An arginine stands out in the middle of this binding site, projecting from a target helix with a charged tip that can pair with acids and a long stem that rings can lie against. It belongs to a DUF222 domain-containing protein from Pseudonocardiaceae, and the sequence shown may be just one domain of that protein.

Target: MYRAPGPYAAWVRWLEAFGRGEDLPSAHLVAVGIELGPQMLERLSRHLAEAFHARQRRWSDALIRDQQMLLADPARAVTAIAVIMADARKRLGPLVALTTHPALPADLKESLTAALQETVRSSQQSLEDSARDAPAELRNAIRQNSLVPALARTAAARPSGGSPTRRRVILK

Starting binder, a helical miniprotein of 84 residues: HMTKREKEIERNISEIKKALKKLEKAEKRLAKEKDKEEKKKILQKANDSYDQLEKEARKLGDPKIKKLMIRFELILEAMASLVK

That arginine is R43. At the start, the binder's second helix runs past it and target R46, while the third helix lies along target Y8, A9, V12 and H47. All structures and outcomes here come from computer prediction, and none has been measured in an experiment. Mutations always refer to the binder.

## Trial 1: Positions 54 and 80

What happens when E54D/A80F shortens an acid in the second helix and adds a ring to the third?

Result: The variant is predicted to bind better than the start and becomes the best design so far. D54 keeps the salt bridge to target R46, while F80 rests against target L36, where alanine had no lasting contact. The added hydrophobic contact is the likelier cause, though neither mutation is tested alone.

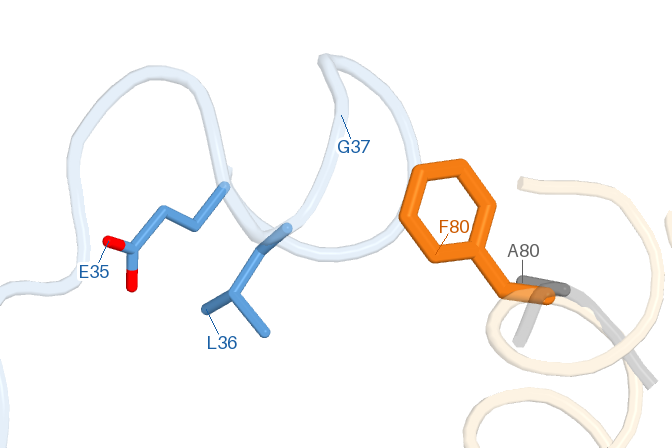
A80F beside target E35, L36 and G37, with the old side chain in gray, the new one in orange and target residues in blue. Dashes in these pictures mark polar contacts in a single prediction; the text counts only contacts that most of the models share.

## Trial 2: Positions 47 and 51

How does the second helix respond to threonine and proline in N47T/D51P?

Result: Predicted affinity is far lower, and the pair is dropped. Binder N47 had hydrogen-bonded to target R43, and D51 had formed a salt bridge with it. The variant cannot be placed reliably on the target. Proline removes the charge and may also distort the helix.

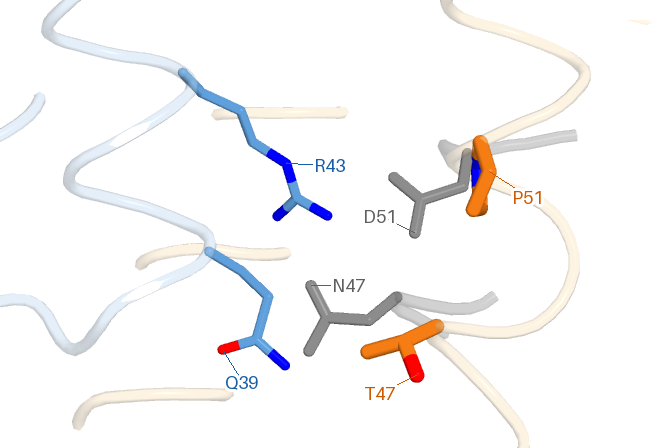
N47T/D51P laid onto the earlier pose, near target Q39 and R43.

## Trial 3: Positions 74 and 77

What follows from L74M/E77F, which puts methionine and phenylalanine in the third helix?

Result: It scores about level with the best design so far and is not kept. M74 touches target A9 but loses leucine's contact with Y8. F77 gives up glutamate's hydrogen bonds to the backbone of target Y8 and A9, settling against P7, Y8 and L36. New packing may offset the lost polar bonds.

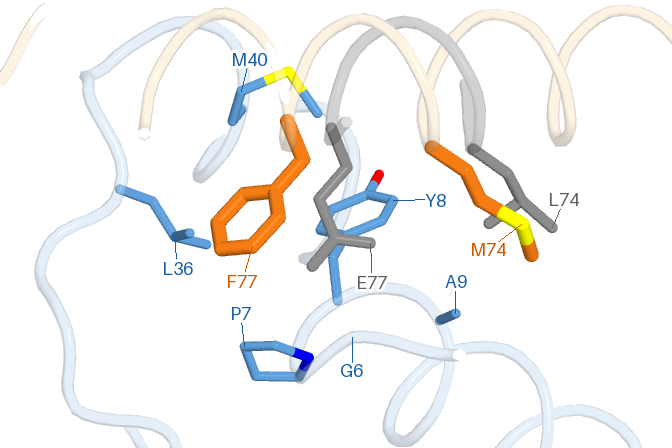
L74M/E77F with target G6, P7, Y8, A9, L36 and M40.

## Trial 4: Positions 70 and 80

Suppose I70E/F80K exchanges two hydrophobic side chains for charged ones. Which way does the prediction move?

Result: The variant scores far below the best design so far. Binder I70 had nestled against target V12 and H47, and F80 against target L36; now no dependable arrangement emerges. Burying charges against nonpolar surfaces is costly, which could apply at either position.

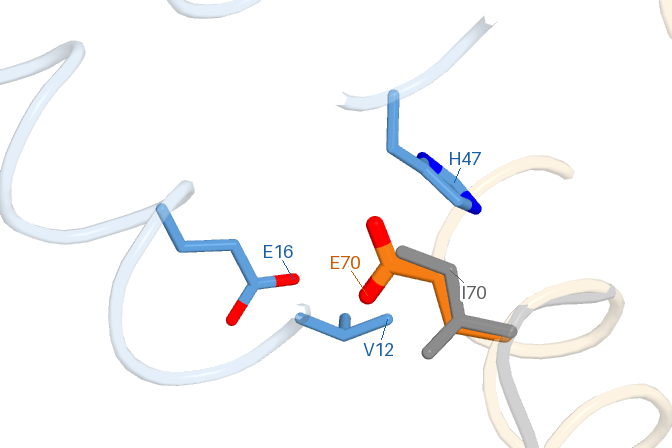
I70E superimposed on the earlier pose, with target V12, E16 and H47.

## Trial 5: Positions 51 and 73

What does replacing two acids with neutral residues do in D51G/E73M?

Result: Binding is predicted to be far worse, and the binder's placement is uncertain. Glycine cannot reproduce D51's salt bridge to target R43, and methionine is a poor substitute for E73's hydrogen bonds to target Y8 and H47. Either loss might be responsible.

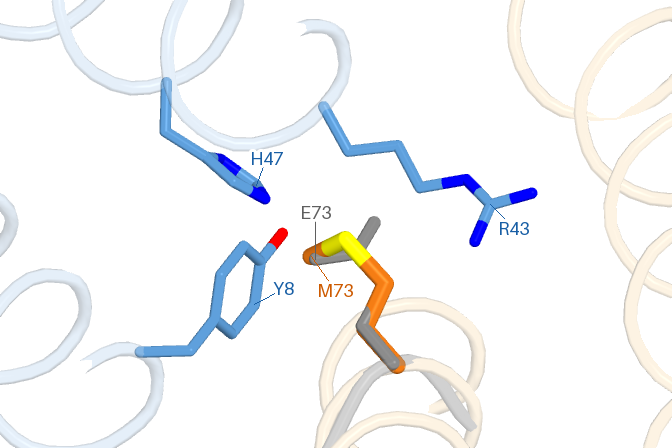
E73M laid onto the earlier pose, beside target Y8, R43 and H47.

## Trial 6: Positions 73 and 84

How does E73Y/K84L fare, with tyrosine in the third helix and leucine at the chain's end?

Result: It falls far below the best design so far, with no trustworthy model of the complex. Binder K84 had only grazed target E35, so suspicion rests mainly on position 73. Tyrosine can form hydrogen bonds, but may be too bulky for glutamate's place beside target Y8 and H47.

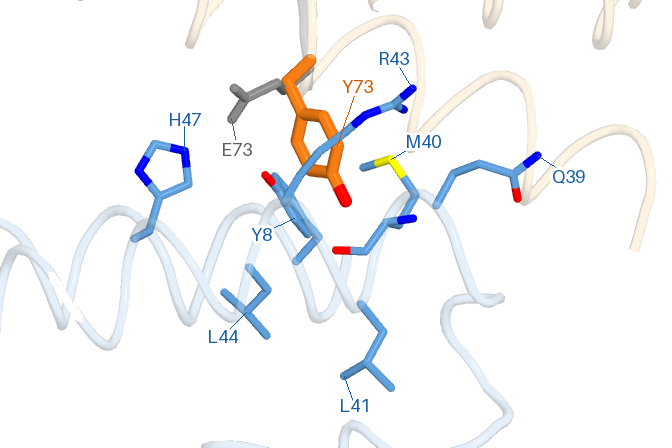
E73Y overlaid on the earlier pose, among target Y8, Q39, M40, L41, R43, L44 and H47.

## Trial 7: Positions 28 and 78

K28I/A78R removes a positive charge from the first helix and adds one to the third. What is the effect?

Result: Predicted affinity is essentially unchanged, and neither mutation is retained. Binder position 28 has no stable target contact in either form. A78 had touched target R3, whereas R78 finds no regular partner, suggesting that this small contact is dispensable.

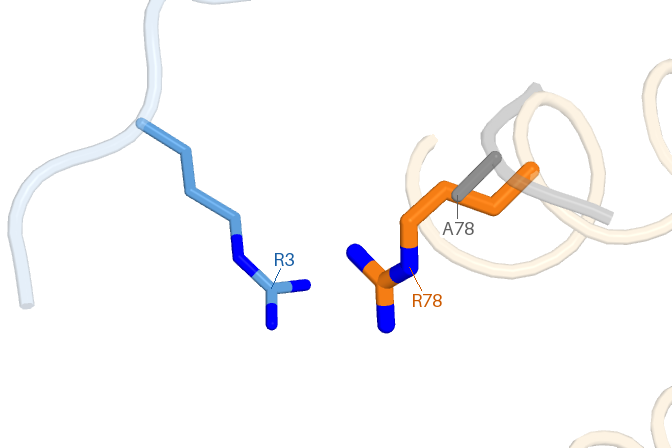
A78R and target R3.

## Trial 8: Positions 50 and 77

What do two tryptophans, Y50W/E77W, bring to the design?

Result: This variant is predicted to bind far worse. Binder Y50 had leaned on target R43, and E77 had bonded to the backbone of target Y8 and A9. Either large ring may be hard to accommodate, but the modelled complex is too uncertain to show which.

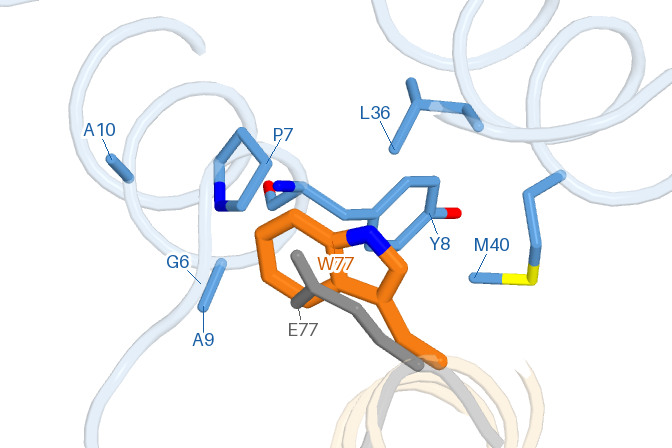
E77W laid onto the earlier pose, with target G6, P7, Y8, A9, A10, L36 and M40.

## Trial 9: Positions 27 and 70

Where does the design stand after E27Q/I70A turns an acid into an amide and an isoleucine into alanine?

Result: It scores far below the best design so far. A70 no longer reaches target V12 and H47, and binder L74 loses its contact with target Y8. Q27 gives up only a glancing contact with target R3, so lost packing around position 70 seems the stronger explanation.

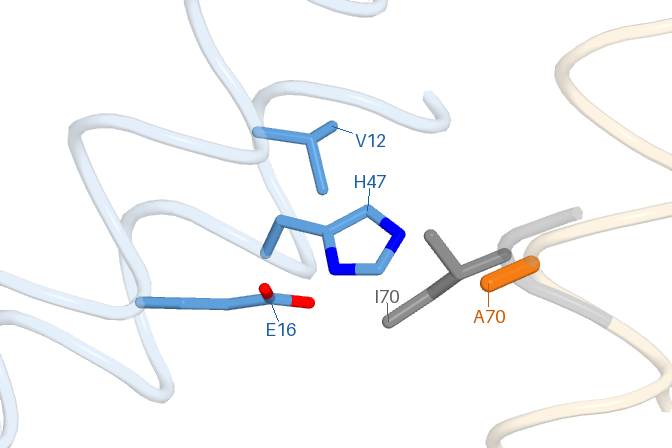
I70A near target V12, E16 and H47.

## Trial 10: Positions 74 and 84

What happens when L74D/K84R replaces a leucine with an acid and the terminal lysine with arginine?

Result: Predicted affinity is higher, and both mutations join E54D/A80F in the best design so far. D74 trades leucine's packing against target Y8 and A9 for a salt bridge to target R13. R84 lies against target E35, which lysine only brushed, and binder L76 and F80 both gain contact with target M40. Better charge matching and closer packing may each contribute.

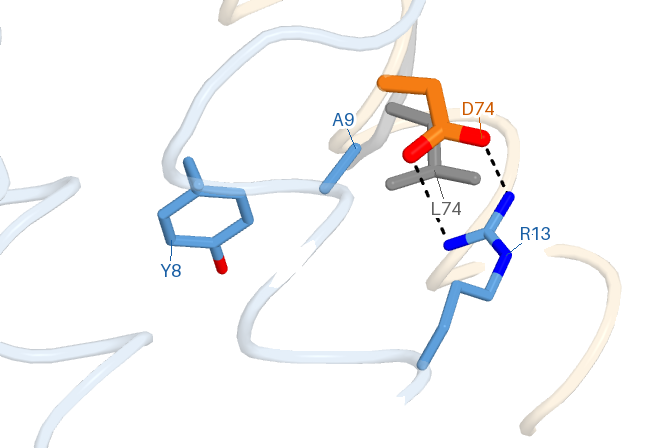
L74D with target Y8, A9 and R13.

## Trial 11: Positions 77 and 80

How does the third helix take a proline and an extra hydroxyl group, E77P/F80Y?

Result: Binding is predicted to be far worse, with no reliable docking position. E77 had hydrogen-bonded to the backbone of target Y8 and A9, and F80 had covered target L36 and M40. Proline cannot make those bonds and may bend the helix, so this says little about tyrosine alone.

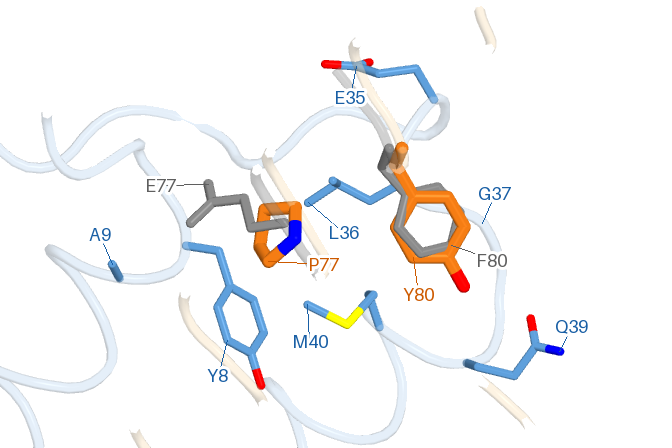
E77P/F80Y superimposed on the earlier pose, with target residues including Y8, A9, L36 and M40.

## Trial 12: Positions 47 and 73

What comes of N47T/E73K, which combines a branched polar residue with a charge reversal?

Result: The pair scores far below the best design so far, and its orientation on the target is unresolved. N47 had hydrogen-bonded to target R43, and E73 to target Y8 and H47. Lysine cannot accept hydrogen bonds as glutamate does, although N47T, also present in trial 2, may share the blame.

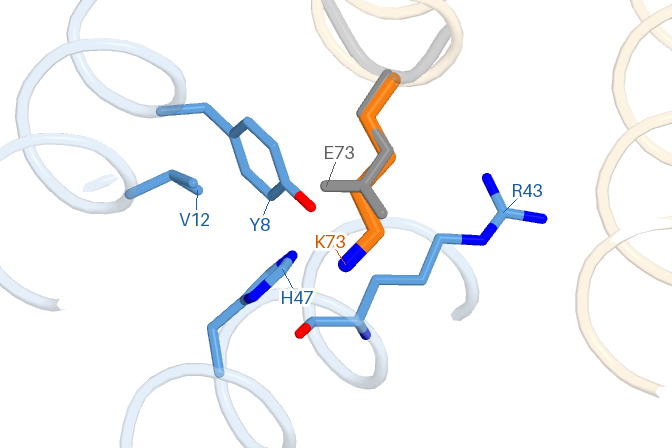
E73K overlaid on the earlier pose, near target Y8, V12, R43 and H47.

## Trial 13: Positions 27 and 73

E27D/E73H keeps both positions polar. How does it compare?

Result: Predicted affinity is far lower, and the new contacts cannot be read with confidence. E27 had paired with target R3, and E73 with target Y8 and H47. Methionine, tyrosine, lysine and histidine at 73 have all accompanied large losses, which points to a need for glutamate, though each came with another mutation.

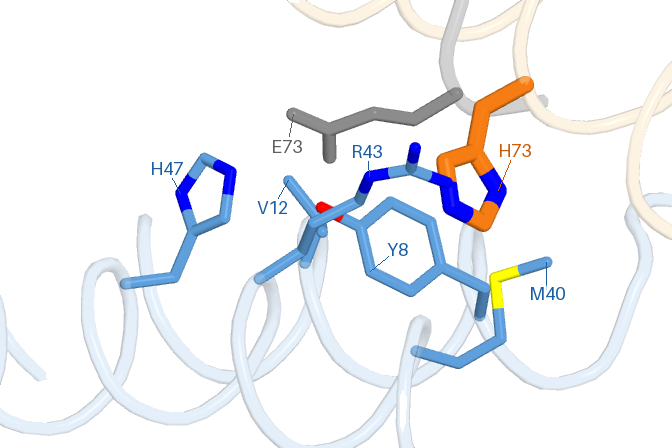
E73H among target Y8, V12, M40, R43 and H47.

## Trial 14: Positions 50 and 84

What if Y50M/R84G swaps a ring for a flexible side chain and ends the binder with glycine?

Result: It scores below the best design so far. M50 still touches target R43, but G84 loses the contact with target E35. The binder also shifts: D51 gains a salt bridge to target R46, D54 switches from R46 to R43, and R58 replaces K66 as the partner of target E50. These new pairings apparently do not make up for what is lost.

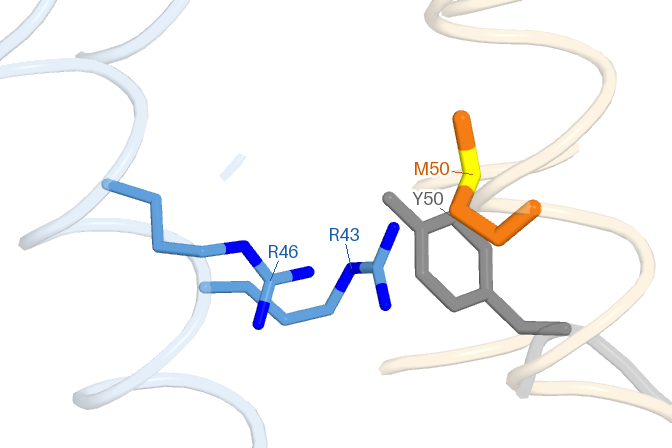
Y50M beside target R43 and R46.

## Trial 15: Positions 50 and 76

Y50F/L76Y removes a hydroxyl from the second helix and adds a tyrosine to the third. What is the outcome?

Result: The variant is predicted to bind far worse. Yet F50 still meets target R43 and Y76 still meets target M40, just as their predecessors did. The contacts do not explain this drop.

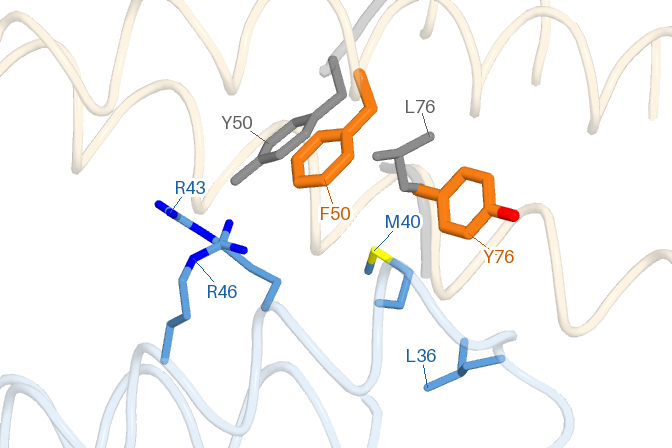
Y50F/L76Y with target L36, M40, R43 and R46.

## Trial 16: Positions 54 and 77

How does the design fare when D54W/E77L turns two acids into hydrophobic residues?

Result: It lands far below the best design so far, without a convincing fit to the target. Tryptophan cannot keep D54's salt bridge to target R46, nor leucine E77's bonds to the backbone of target Y8 and A9. Since trial 3 tolerated a nonpolar residue at 77, losing those backbone bonds is probably not the whole story.

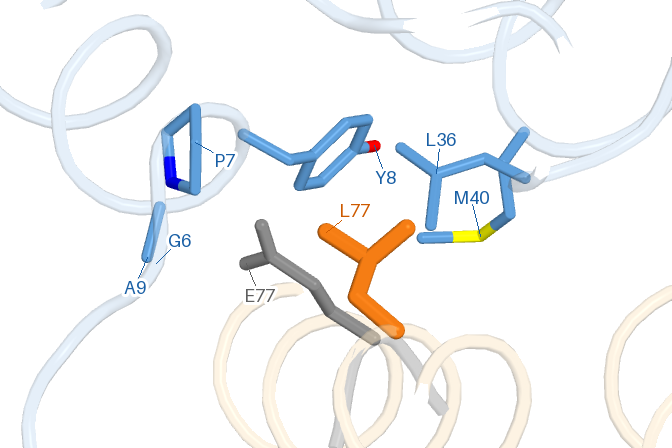
E77L laid onto the earlier pose, with target G6, P7, Y8, A9, L36 and M40.

## Trial 17: Positions 44 and 77

What does Q44E/E77Y do by adding an acid to the second helix and a tyrosine to the third?

Result: Predicted affinity stays about the same, and the pair is not kept. E44 loses a faint contact with target Q39. Y77 exchanges the backbone bonds for packing against target P7, Y8, W11 and L36, plus a hydrogen bond to target E35. Meanwhile, binder F80 and R84 lose their contacts with L36 and E35, and D74 switches from target R13 to R3. Gains and losses seem to cancel.

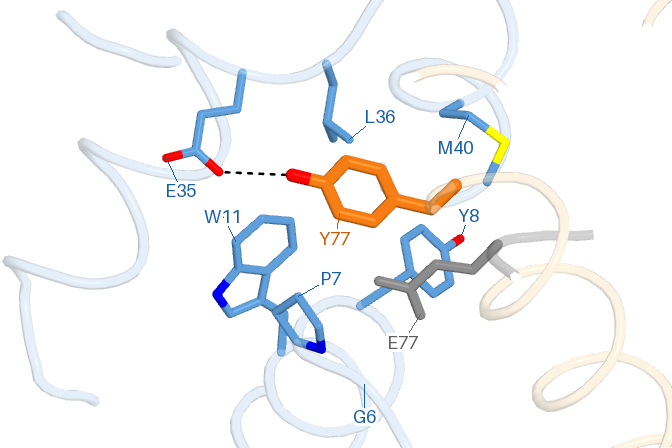
E77Y among target G6, P7, Y8, W11, E35, L36 and M40.

## Trial 18: Positions 70 and 80

What happens with valine at two hydrophobic positions, I70V/F80V?

Result: It scores roughly even with the best design so far, which stays in place. V70 keeps target V12 but loses H47, and V80 keeps target L36 but loses M40. Smaller nonpolar side chains appear sufficient, provided they still reach those remaining partners.

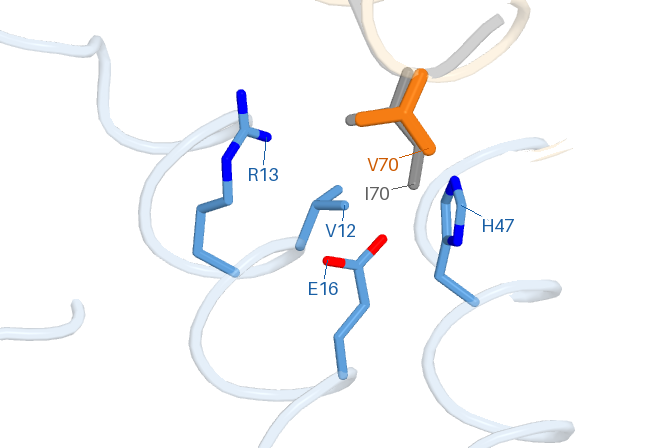
I70V near target V12, R13, E16 and H47.

## The final design and what the target wants

The overall best comes from trial 10 and carries E54D/L74D/A80F/K84R. It is predicted to bind far better than the start, and its interface is modelled with confidence.

Final binder: HMTKREKEIERNISEIKKALKKLEKAEKRLAKEKDKEEKKKILQKANDSYDQLDKEARKLGDPKIKKLMIRFEDILEAMFSLVR

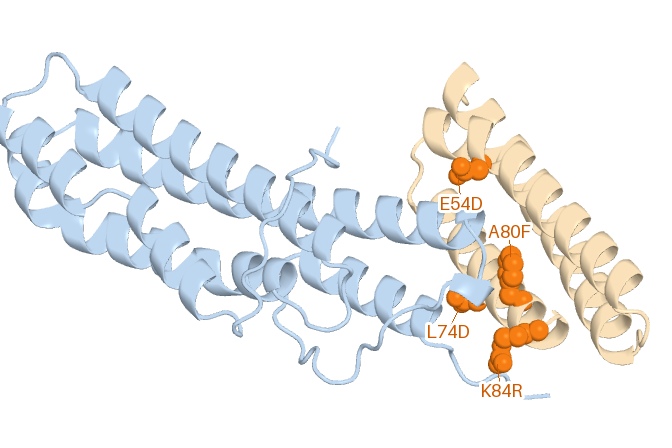
The final complex, with the target in pale blue, the binder in pale orange and the side chains that differ from the start as orange spheres.

The predictions favor acids facing the target's arginines: binder E27 with R3, D51 with R43, D54 with R46 and D74 with R13. Binder N47 and Y50 complete the setting around target R43, while K66 and R84 meet target E50 and E35. Because mutations came in pairs, each position's importance remains an inference.

Along the third helix, they favor glutamate at 73 for hydrogen bonds to target Y8 and H47, and hydrophobic side chains at 70, 76 and 80 against target V12, M40 and L36. Valine appears adequate at 70 and 80. Position 77 can either bond to the target backbone as glutamate or pack as phenylalanine or tyrosine.

The predictions argue against replacing binder E73, D51 or Y50, putting proline in the contacting helices, shrinking position 70 to alanine, or placing charges at 70 and 80.